Side-chain changes in a nanobody against a bacterial YlxR family protein

The site on this bacterial YlxR family protein posed a problem of mixed chemistry. Along a largely helical surface, acidic and basic side chains lay among hydrophobic ones, so a binder had to cover the greasy patches without stranding the neighboring charges. All structures and binding effects here were computed, and only experiments could confirm them.

Target sequence: MAKARRTPVRTCVACRQEAGKGELIRLVRTRDGAVTLDRTGRASGRGAYVHADGACLEVARKKRSIERALRAGMPPELWSEIGA

Starting nanobody: QVQLVESGGGLVQPGGSLRLSCAASGSITSFNLMGWYRQAPGEQRESVASMFEDGTTVYADSVKGRFTISRDNAKNTVALQMNSLKPEDTAVYYCHALSFEGDEPYRYWGQGTQVTVSS

Co-folded model of the target and the binder:
């Protein structure tokens, strides 16, 4: 009998609601200060989470929520990469 | 003060196509985001597709490759081309828009248009 597992919860930086980690997009600041999209959820570094929902993404972009959470700049092209 | 009006819903067989359209009217002349949500009976409303003012798009995984969102910012319209429709796409589809007044986001919703995919 396999043991049931729960996905850890994280908070969306835009709407401030908790969600399962798999429901959220993770952006990570690596040790060299770069911000990248972490599709695996396993990249080392400080993470920020946002819903894969246009409204949450627009709020995060306008309010610079990811930049504040990571204390780093968000490369403009990452917004397009998230939507891809 | 803002109205979103959807059109283009209907009944279609699996594998078919529909095109939804939405026009915004009222006091707001531009939106940061326009898009589509859907709600099936007894379920929560979910995001389907969104397009930012700059043309960037976001799609739900369940519709990627089948649905295409387009937007005419000058006319404040947004459309959703739905191809390869499946019974699970059956829902009321709602036009959605988001604008900011200063730092305050405001969301606007249409009345919804029914899409039914029936074998």
């Amino acid at each position: 009998m396999a043991k049931a597992r729960r996905t850890p919860v994280r908070t969306c930086v835009a709407c401030r609601q908790e969600a399962g980690k798999g429901e959220l997009i993770r952006l990570v600041r690596t040790r060299d200060g770069a911000v990248t999209l972490d599709r695996t959820g396993r990249a080392s570094g400080r993470g920020a989470y946002v819903h894969a929902d246009g409204a949450c993404l627009e709020v995060a972009r306008k309010k610079r929520s990811i930049e504040r959470a990571l204390r780093a700049g968000m490369p403009p092209e990452l917004w397009s990469e998230i939507g891809a | 003060q803002v109205q979103l009006v959807e059109s283009g819903g209907g009944l279609v067989q699996p594998g078919g196509s529909l095109r939804l359209s939405c026009a915004a009217s009222g006091s707001i002349t531009s939106f940061n985001l326009m898009g589509w949500y859907r709600q099936a009976p007894g379920e929560q409303r979910e995001s389907v597709a969104s397009m930012f003012e700059d043309g960037t798009t976001v799609y739900a995984d369940s519709v990627k490759g089948r649905f295409t969102i387009s937007r005419d910012n000058a006319k404040n319209t947004v459309a959703l081309q739905m191809n390869s429709l499946k019974p699970e796409d059956t829902a009321v589809y709602y036009c959605h828009a988001l604008s900011f007044e200063g730092d305050e986001p405001y969301r606007y919703w249409g009345q919804g248009t029914q899409v039914t995919v029936s074998s």

Numbering runs sequentially along each chain and follows no antibody scheme. Every change was made in the nanobody, on the running best.

Variant 1. The change p.Gly102Leu replaced a CDR3 glycine that only grazed target Lys62. The variant was predicted to bind far less strongly than the running best, then the starting design. No reliable complex emerged. The loop may have needed glycine's backbone freedom, though the contacts did not show this.

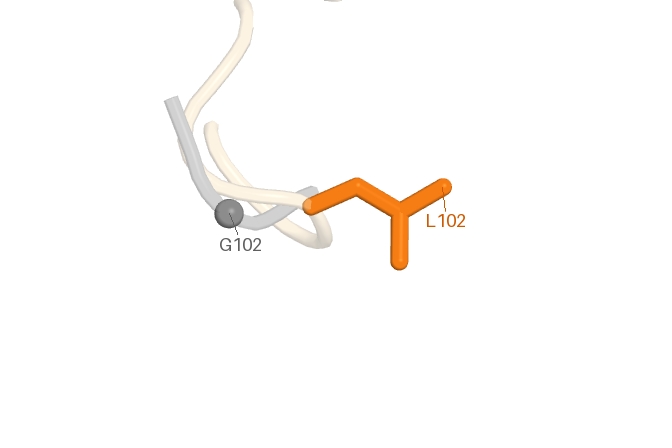
The p.Gly102Leu variant laid onto the earlier pose, old side chain gray and new orange, with no target residue (blue in these close-ups) near enough to draw. Each close-up shows one of several predicted models, with close polar atoms joined by dashes; the description keeps to bonds found in a majority of the models.

Variant 2. In CDR2, p.Ser50Thr + p.Thr56Ser added a methyl group beside target Gly54 and removed one that brushed target Trp79 and Ser80. The pair was predicted to weaken binding greatly. The nanobody could not be placed with confidence, and neither change could be singled out as the cause.

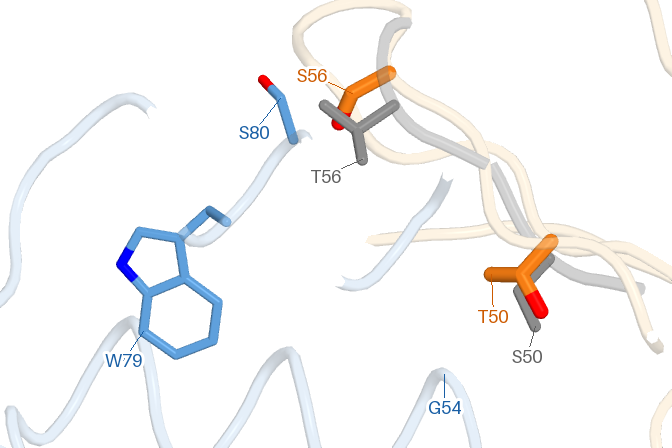
The changes p.Ser50Thr + p.Thr56Ser with target Gly54, Trp79 and Ser80.

Variant 3. The change p.Phe100Tyr added a hydroxyl to the CDR3 ring that rested against target Val59 and Lys62. The prediction classed it as affinity-lowering. Its binding mode was uncertain, but a polar tip may have suited valine and the hydrocarbon stem of lysine poorly.

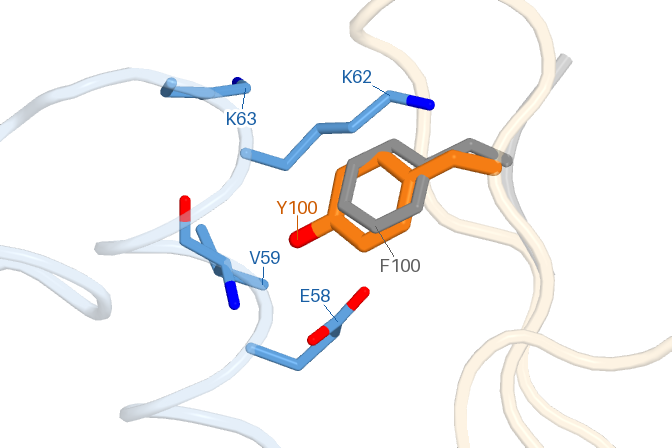
The p.Phe100Tyr variant laid onto the earlier pose, with target Glu58, Val59, Lys62 and Lys63.

Variant 4. The change p.Phe52Ser removed a CDR2 ring lying against target Gly54, Leu57 and Glu58. In the model it strongly favored binding, and the variant became the running best. Ser52 hydrogen-bonded to target Glu58 and Arg61, suggesting that a small hydroxyl suited these charges better than a bulky ring. Binder Leu33 gained contact with target Glu58, and binder Val58 with target Gly54, while binder Asn32 lost its hydrogen bond to target Glu58.

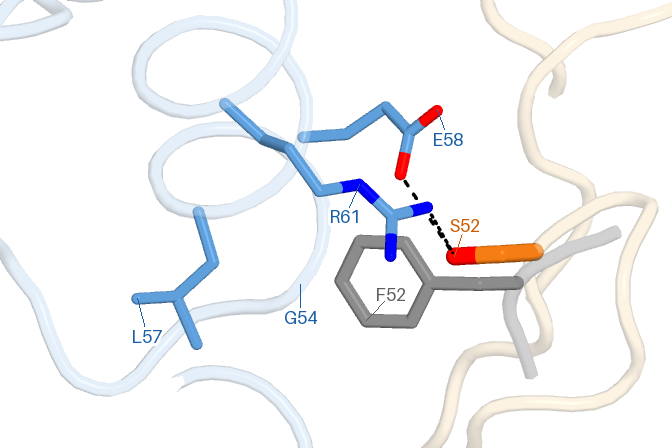
The change p.Phe52Ser with target Gly54, Leu57, Glu58 and Arg61.

Variant 5. In CDR1, p.Leu33Val shortened a side chain touching target Gly54, Ala55 and Glu58. With it applied, predicted binding was reduced. Valine kept the same partners, but binder Ser52 lost its hydrogen bond to target Glu58, and binder Asp54 its salt bridge to target Arg61. Leucine's length may have helped hold CDR2 in register.

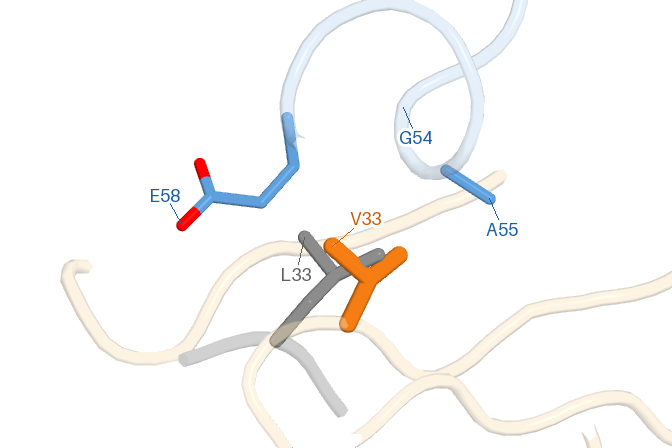
The change p.Leu33Val with target Gly54, Ala55 and Glu58.

Variant 6. Within CDR3, p.Leu98Ile + p.Gly102Gln altered a leucine contacting target Glu58 and the glycine near target Lys62. Following these changes, computed binding fell sharply, and no dependable pose was found. Losing the glycine again may have been enough, so the effect of isoleucine remained unknown.

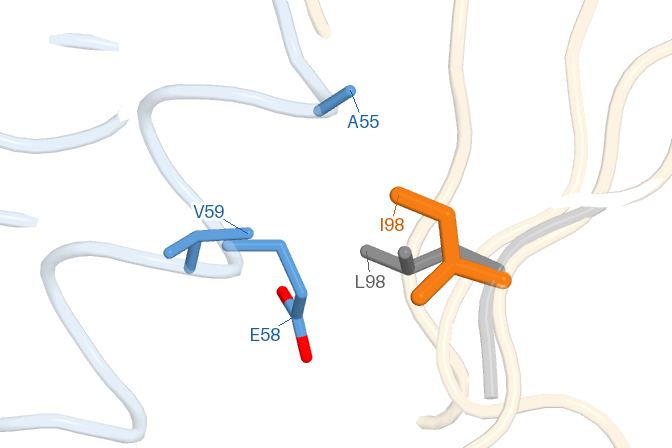
The change p.Leu98Ile laid onto the earlier pose, with target Ala55, Glu58 and Val59.

Variant 7. The pair p.Asp54Thr + p.Phe100Ile replaced the CDR2 aspartate paired with target Arg61 and the ring against target Val59 and Lys62. The variant was expected to bind much less strongly than the running best. Its placement was unresolved. Removing either the charge or the flat aromatic surface could have been responsible.

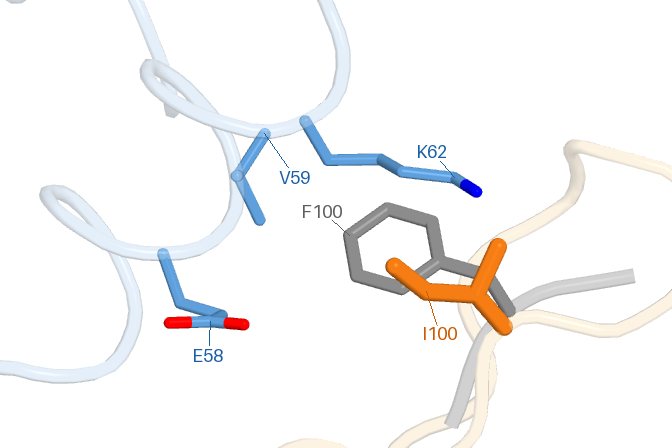
The change p.Phe100Ile laid onto the earlier pose, with target Glu58, Val59 and Lys62.

Variant 8. The change p.Ser50Gly removed a side chain in faint contact with target Gly54. It was predicted to weaken binding. Glycine made no lasting contact with the target. So marginal a loss explained little, although serine may also have steadied CDR2.

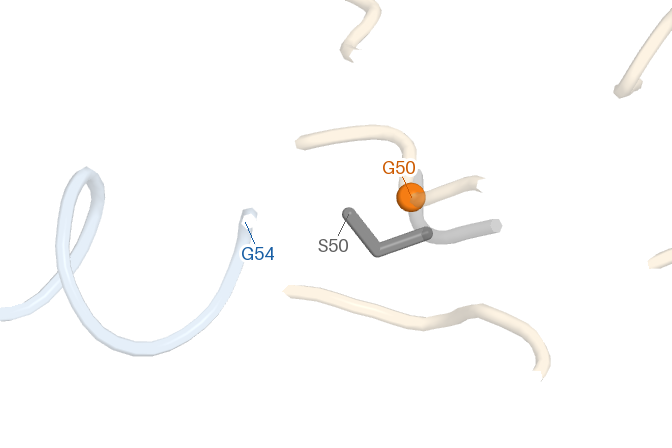
The change p.Ser50Gly with target Gly54.

Variant 9. The change p.Ser50Leu enlarged the same serine beside target Gly54. It was modelled as strongly affinity-lowering, and gave no credible complex. Together with the glycine and threonine variants, this suggested a tight space that serine filled adequately and larger side chains crowded.

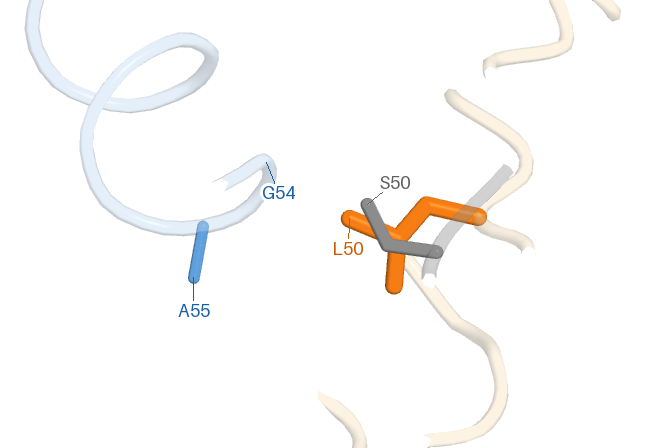
The change p.Ser50Leu with target Gly54 and Ala55.

Variant 10. In CDR2, p.Val58Tyr replaced a valine touching target Gly54 and Leu57. It favored binding in the prediction and was carried forward with Ser52. Tyrosine spread across target Ala52, Asp53, Gly54, Leu57 and Gly83 and hydrogen-bonded to the Ala52 backbone. Binder Ser47 and Tyr59 gained hydrogen bonds to the backbone of target Gly54 and Gly83, respectively. These small target residues probably left both room for a ring and accessible backbone for its hydroxyl.

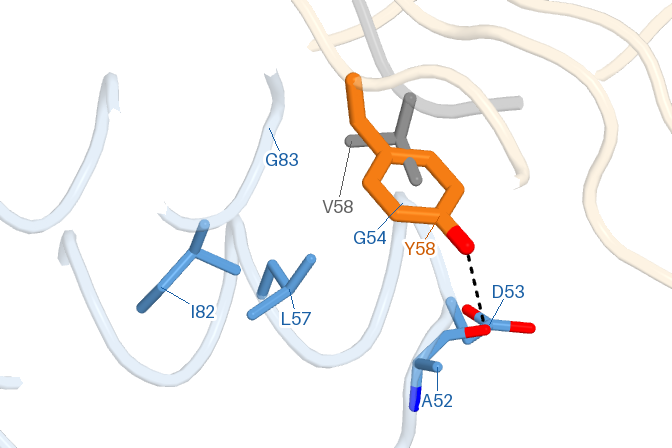
The change p.Val58Tyr with target Ala52, Asp53, Gly54, Leu57, Ile82 and Gly83.

Variant 11. The change p.Ser52Pro replaced the serine hydrogen-bonded to target Glu58 and Arg61. With proline in place, binding was expected to be reduced. Proline still touched both residues but could not hydrogen-bond through its side chain, and binder Leu33 lost contact with target Gly54. Small size alone apparently did not suffice.

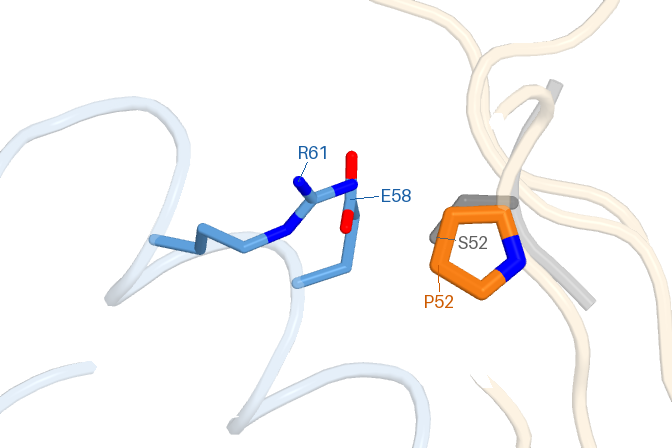
The change p.Ser52Pro with target Glu58 and Arg61.

Variant 12. The pair p.Ser52Gln + p.Phe100Trp enlarged both the serine bonded to target Glu58 and Arg61 and the ring beside target Val59 and Lys62. Modelled binding was then greatly reduced. Glutamine kept only the bond to Arg61, while tryptophan retained the ring's partners, reached target Lys63 and hydrogen-bonded to Glu58. Binder Leu33 again left target Gly54. Extra bulk at either position may have disturbed the fit despite the new contacts.

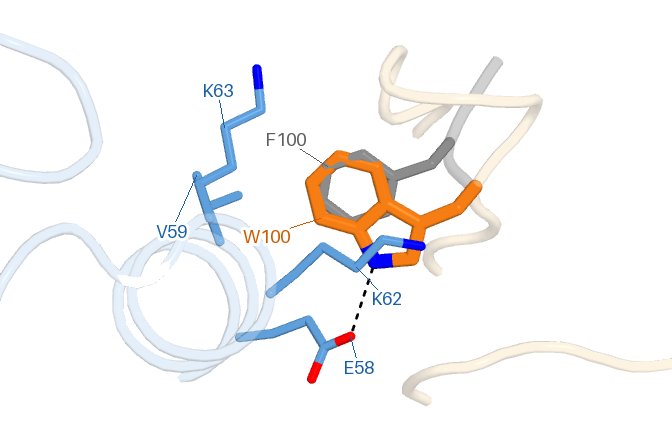
The change p.Phe100Trp with target Glu58, Val59, Lys62 and Lys63.

Variant 13. The pair p.Leu33His + p.Thr57Asn changed the leucine against target Gly54, Ala55 and Glu58 and a CDR2 threonine skimming target Gly83. The variant was predicted to bind far less strongly than the running best. Histidine hydrogen-bonded to the target Ala55 backbone but lost Glu58, and asparagine found no stable partner. The nanobody shifted, its Arg45 forming a salt bridge with target Glu23 while its Tyr37 and Ser47 lost their packing against target Asp53. The new bonds apparently did not compensate for the displaced framework.

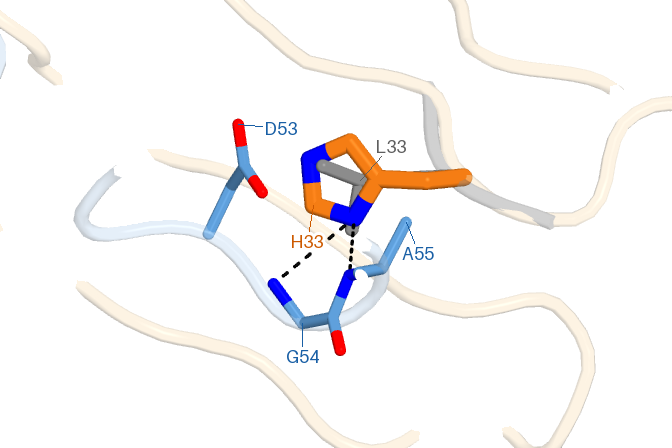
The change p.Leu33His, with the old binder laid onto the new pose, near target Asp53, Gly54 and Ala55.

Variant 14. In CDR2, p.Thr56Phe + p.Thr57Ile replaced threonines that lightly touched target Arg61 and Gly83, respectively. The pair was predicted to strengthen binding, and both changes joined the running best. Phenylalanine settled against target Leu57, Arg61, Trp79 and Gly83, whereas isoleucine only brushed Gly83 and Ala84. Binder Asp54 gained a salt bridge to target Lys62, and binder Ser52 lost its bond to target Glu58. Covering the hydrophobic patch was a plausible explanation, but neither change was tested alone.

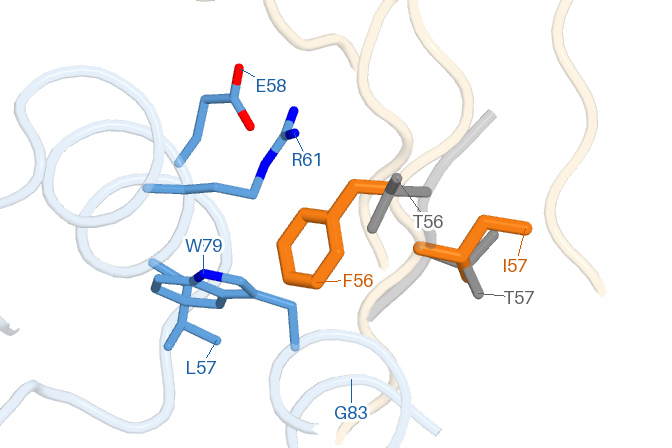
The changes p.Thr56Phe + p.Thr57Ile with target Leu57, Glu58, Arg61, Trp79 and Gly83.

Variant 15. The pair p.Asn32Pro + p.Ser52Tyr altered a CDR1 asparagine in slight contact with target Glu58 and the serine bonded to target Arg61. The prediction marked it as strongly affinity-lowering, with no trustworthy pose. A ring at position 52 may have restored the earlier mismatch, or proline may have distorted CDR1.

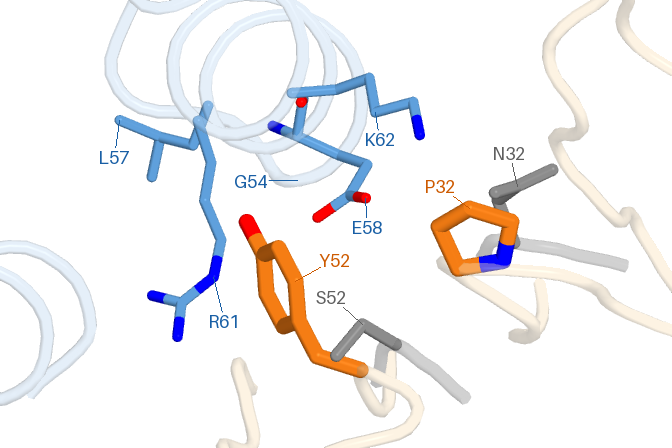
The changes p.Asn32Pro + p.Ser52Tyr with target Gly54, Leu57, Glu58, Arg61 and Lys62.

Variant 16. The change p.Tyr58Asp replaced the ring that covered target Ala52, Asp53, Gly54, Leu57 and Gly83 and bonded to the Ala52 backbone. It strongly disfavored binding in the model. Aspartate only grazed Gly54, Leu57 and Gly83. Binder Ser52 lost its bond to target Arg61, and binder Asp54 its salt bridges to target Arg61 and Lys62. A short acid probably left this surface uncovered and may have repelled target Asp53.

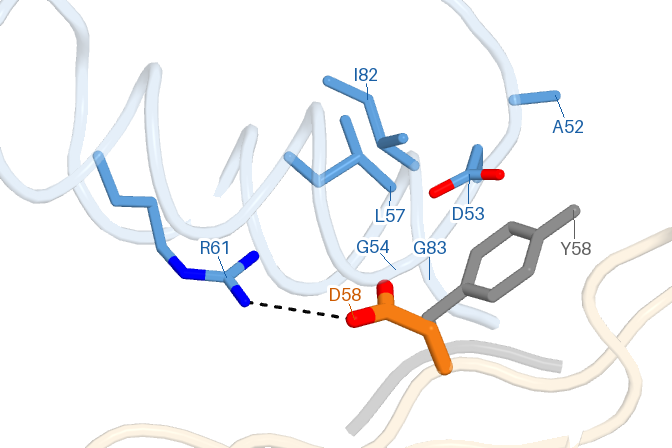
The change p.Tyr58Asp with target Ala52, Asp53, Gly54, Leu57, Arg61 and Gly83.

The best design overall was variant 14, carrying p.Phe52Ser + p.Thr56Phe + p.Thr57Ile + p.Val58Tyr, all in CDR2. Its interface was modelled with confidence, and it was predicted to bind far more strongly than the starting design.

Final nanobody: QVQLVESGGGLVQPGGSLRLSCAASGSITSFNLMGWYRQAPGEQRESVASMSEDGFIYYADSVKGRFTISRDNAKNTVALQMNSLKPEDTAVYYCHALSFEGDEPYRYWGQGTQVTVSS

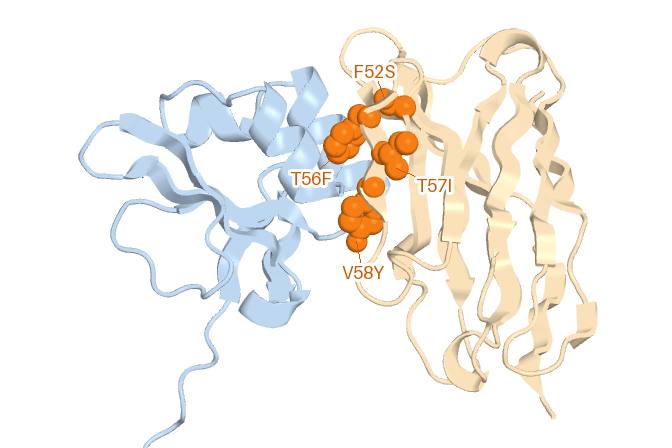
The final complex, target pale blue and binder pale orange, with side chains that differ from the start as orange spheres.

The predictions favored a CDR2 that met the target's charges with short polar side chains and its flatter, greasier surfaces with rings. That meant binder Ser52 and Asp54 toward target Arg61, with Asp54 also reaching Lys62, and binder Tyr58 over target Ala52 to Gly54, Leu57 and Gly83. Binder Phe56, favored only in combination with Ile57, covered target Leu57 and Trp79. Around this core, binder Leu33 met target Glu58, binder Phe100 and Pro105 met target Val59, and framework Tyr37 and Ser47 held target Asp53. The predictions argued for keeping binder Ser50, Leu33, Phe100 and Gly102, and against bulk or proline at binder position 52 or an acid at position 58.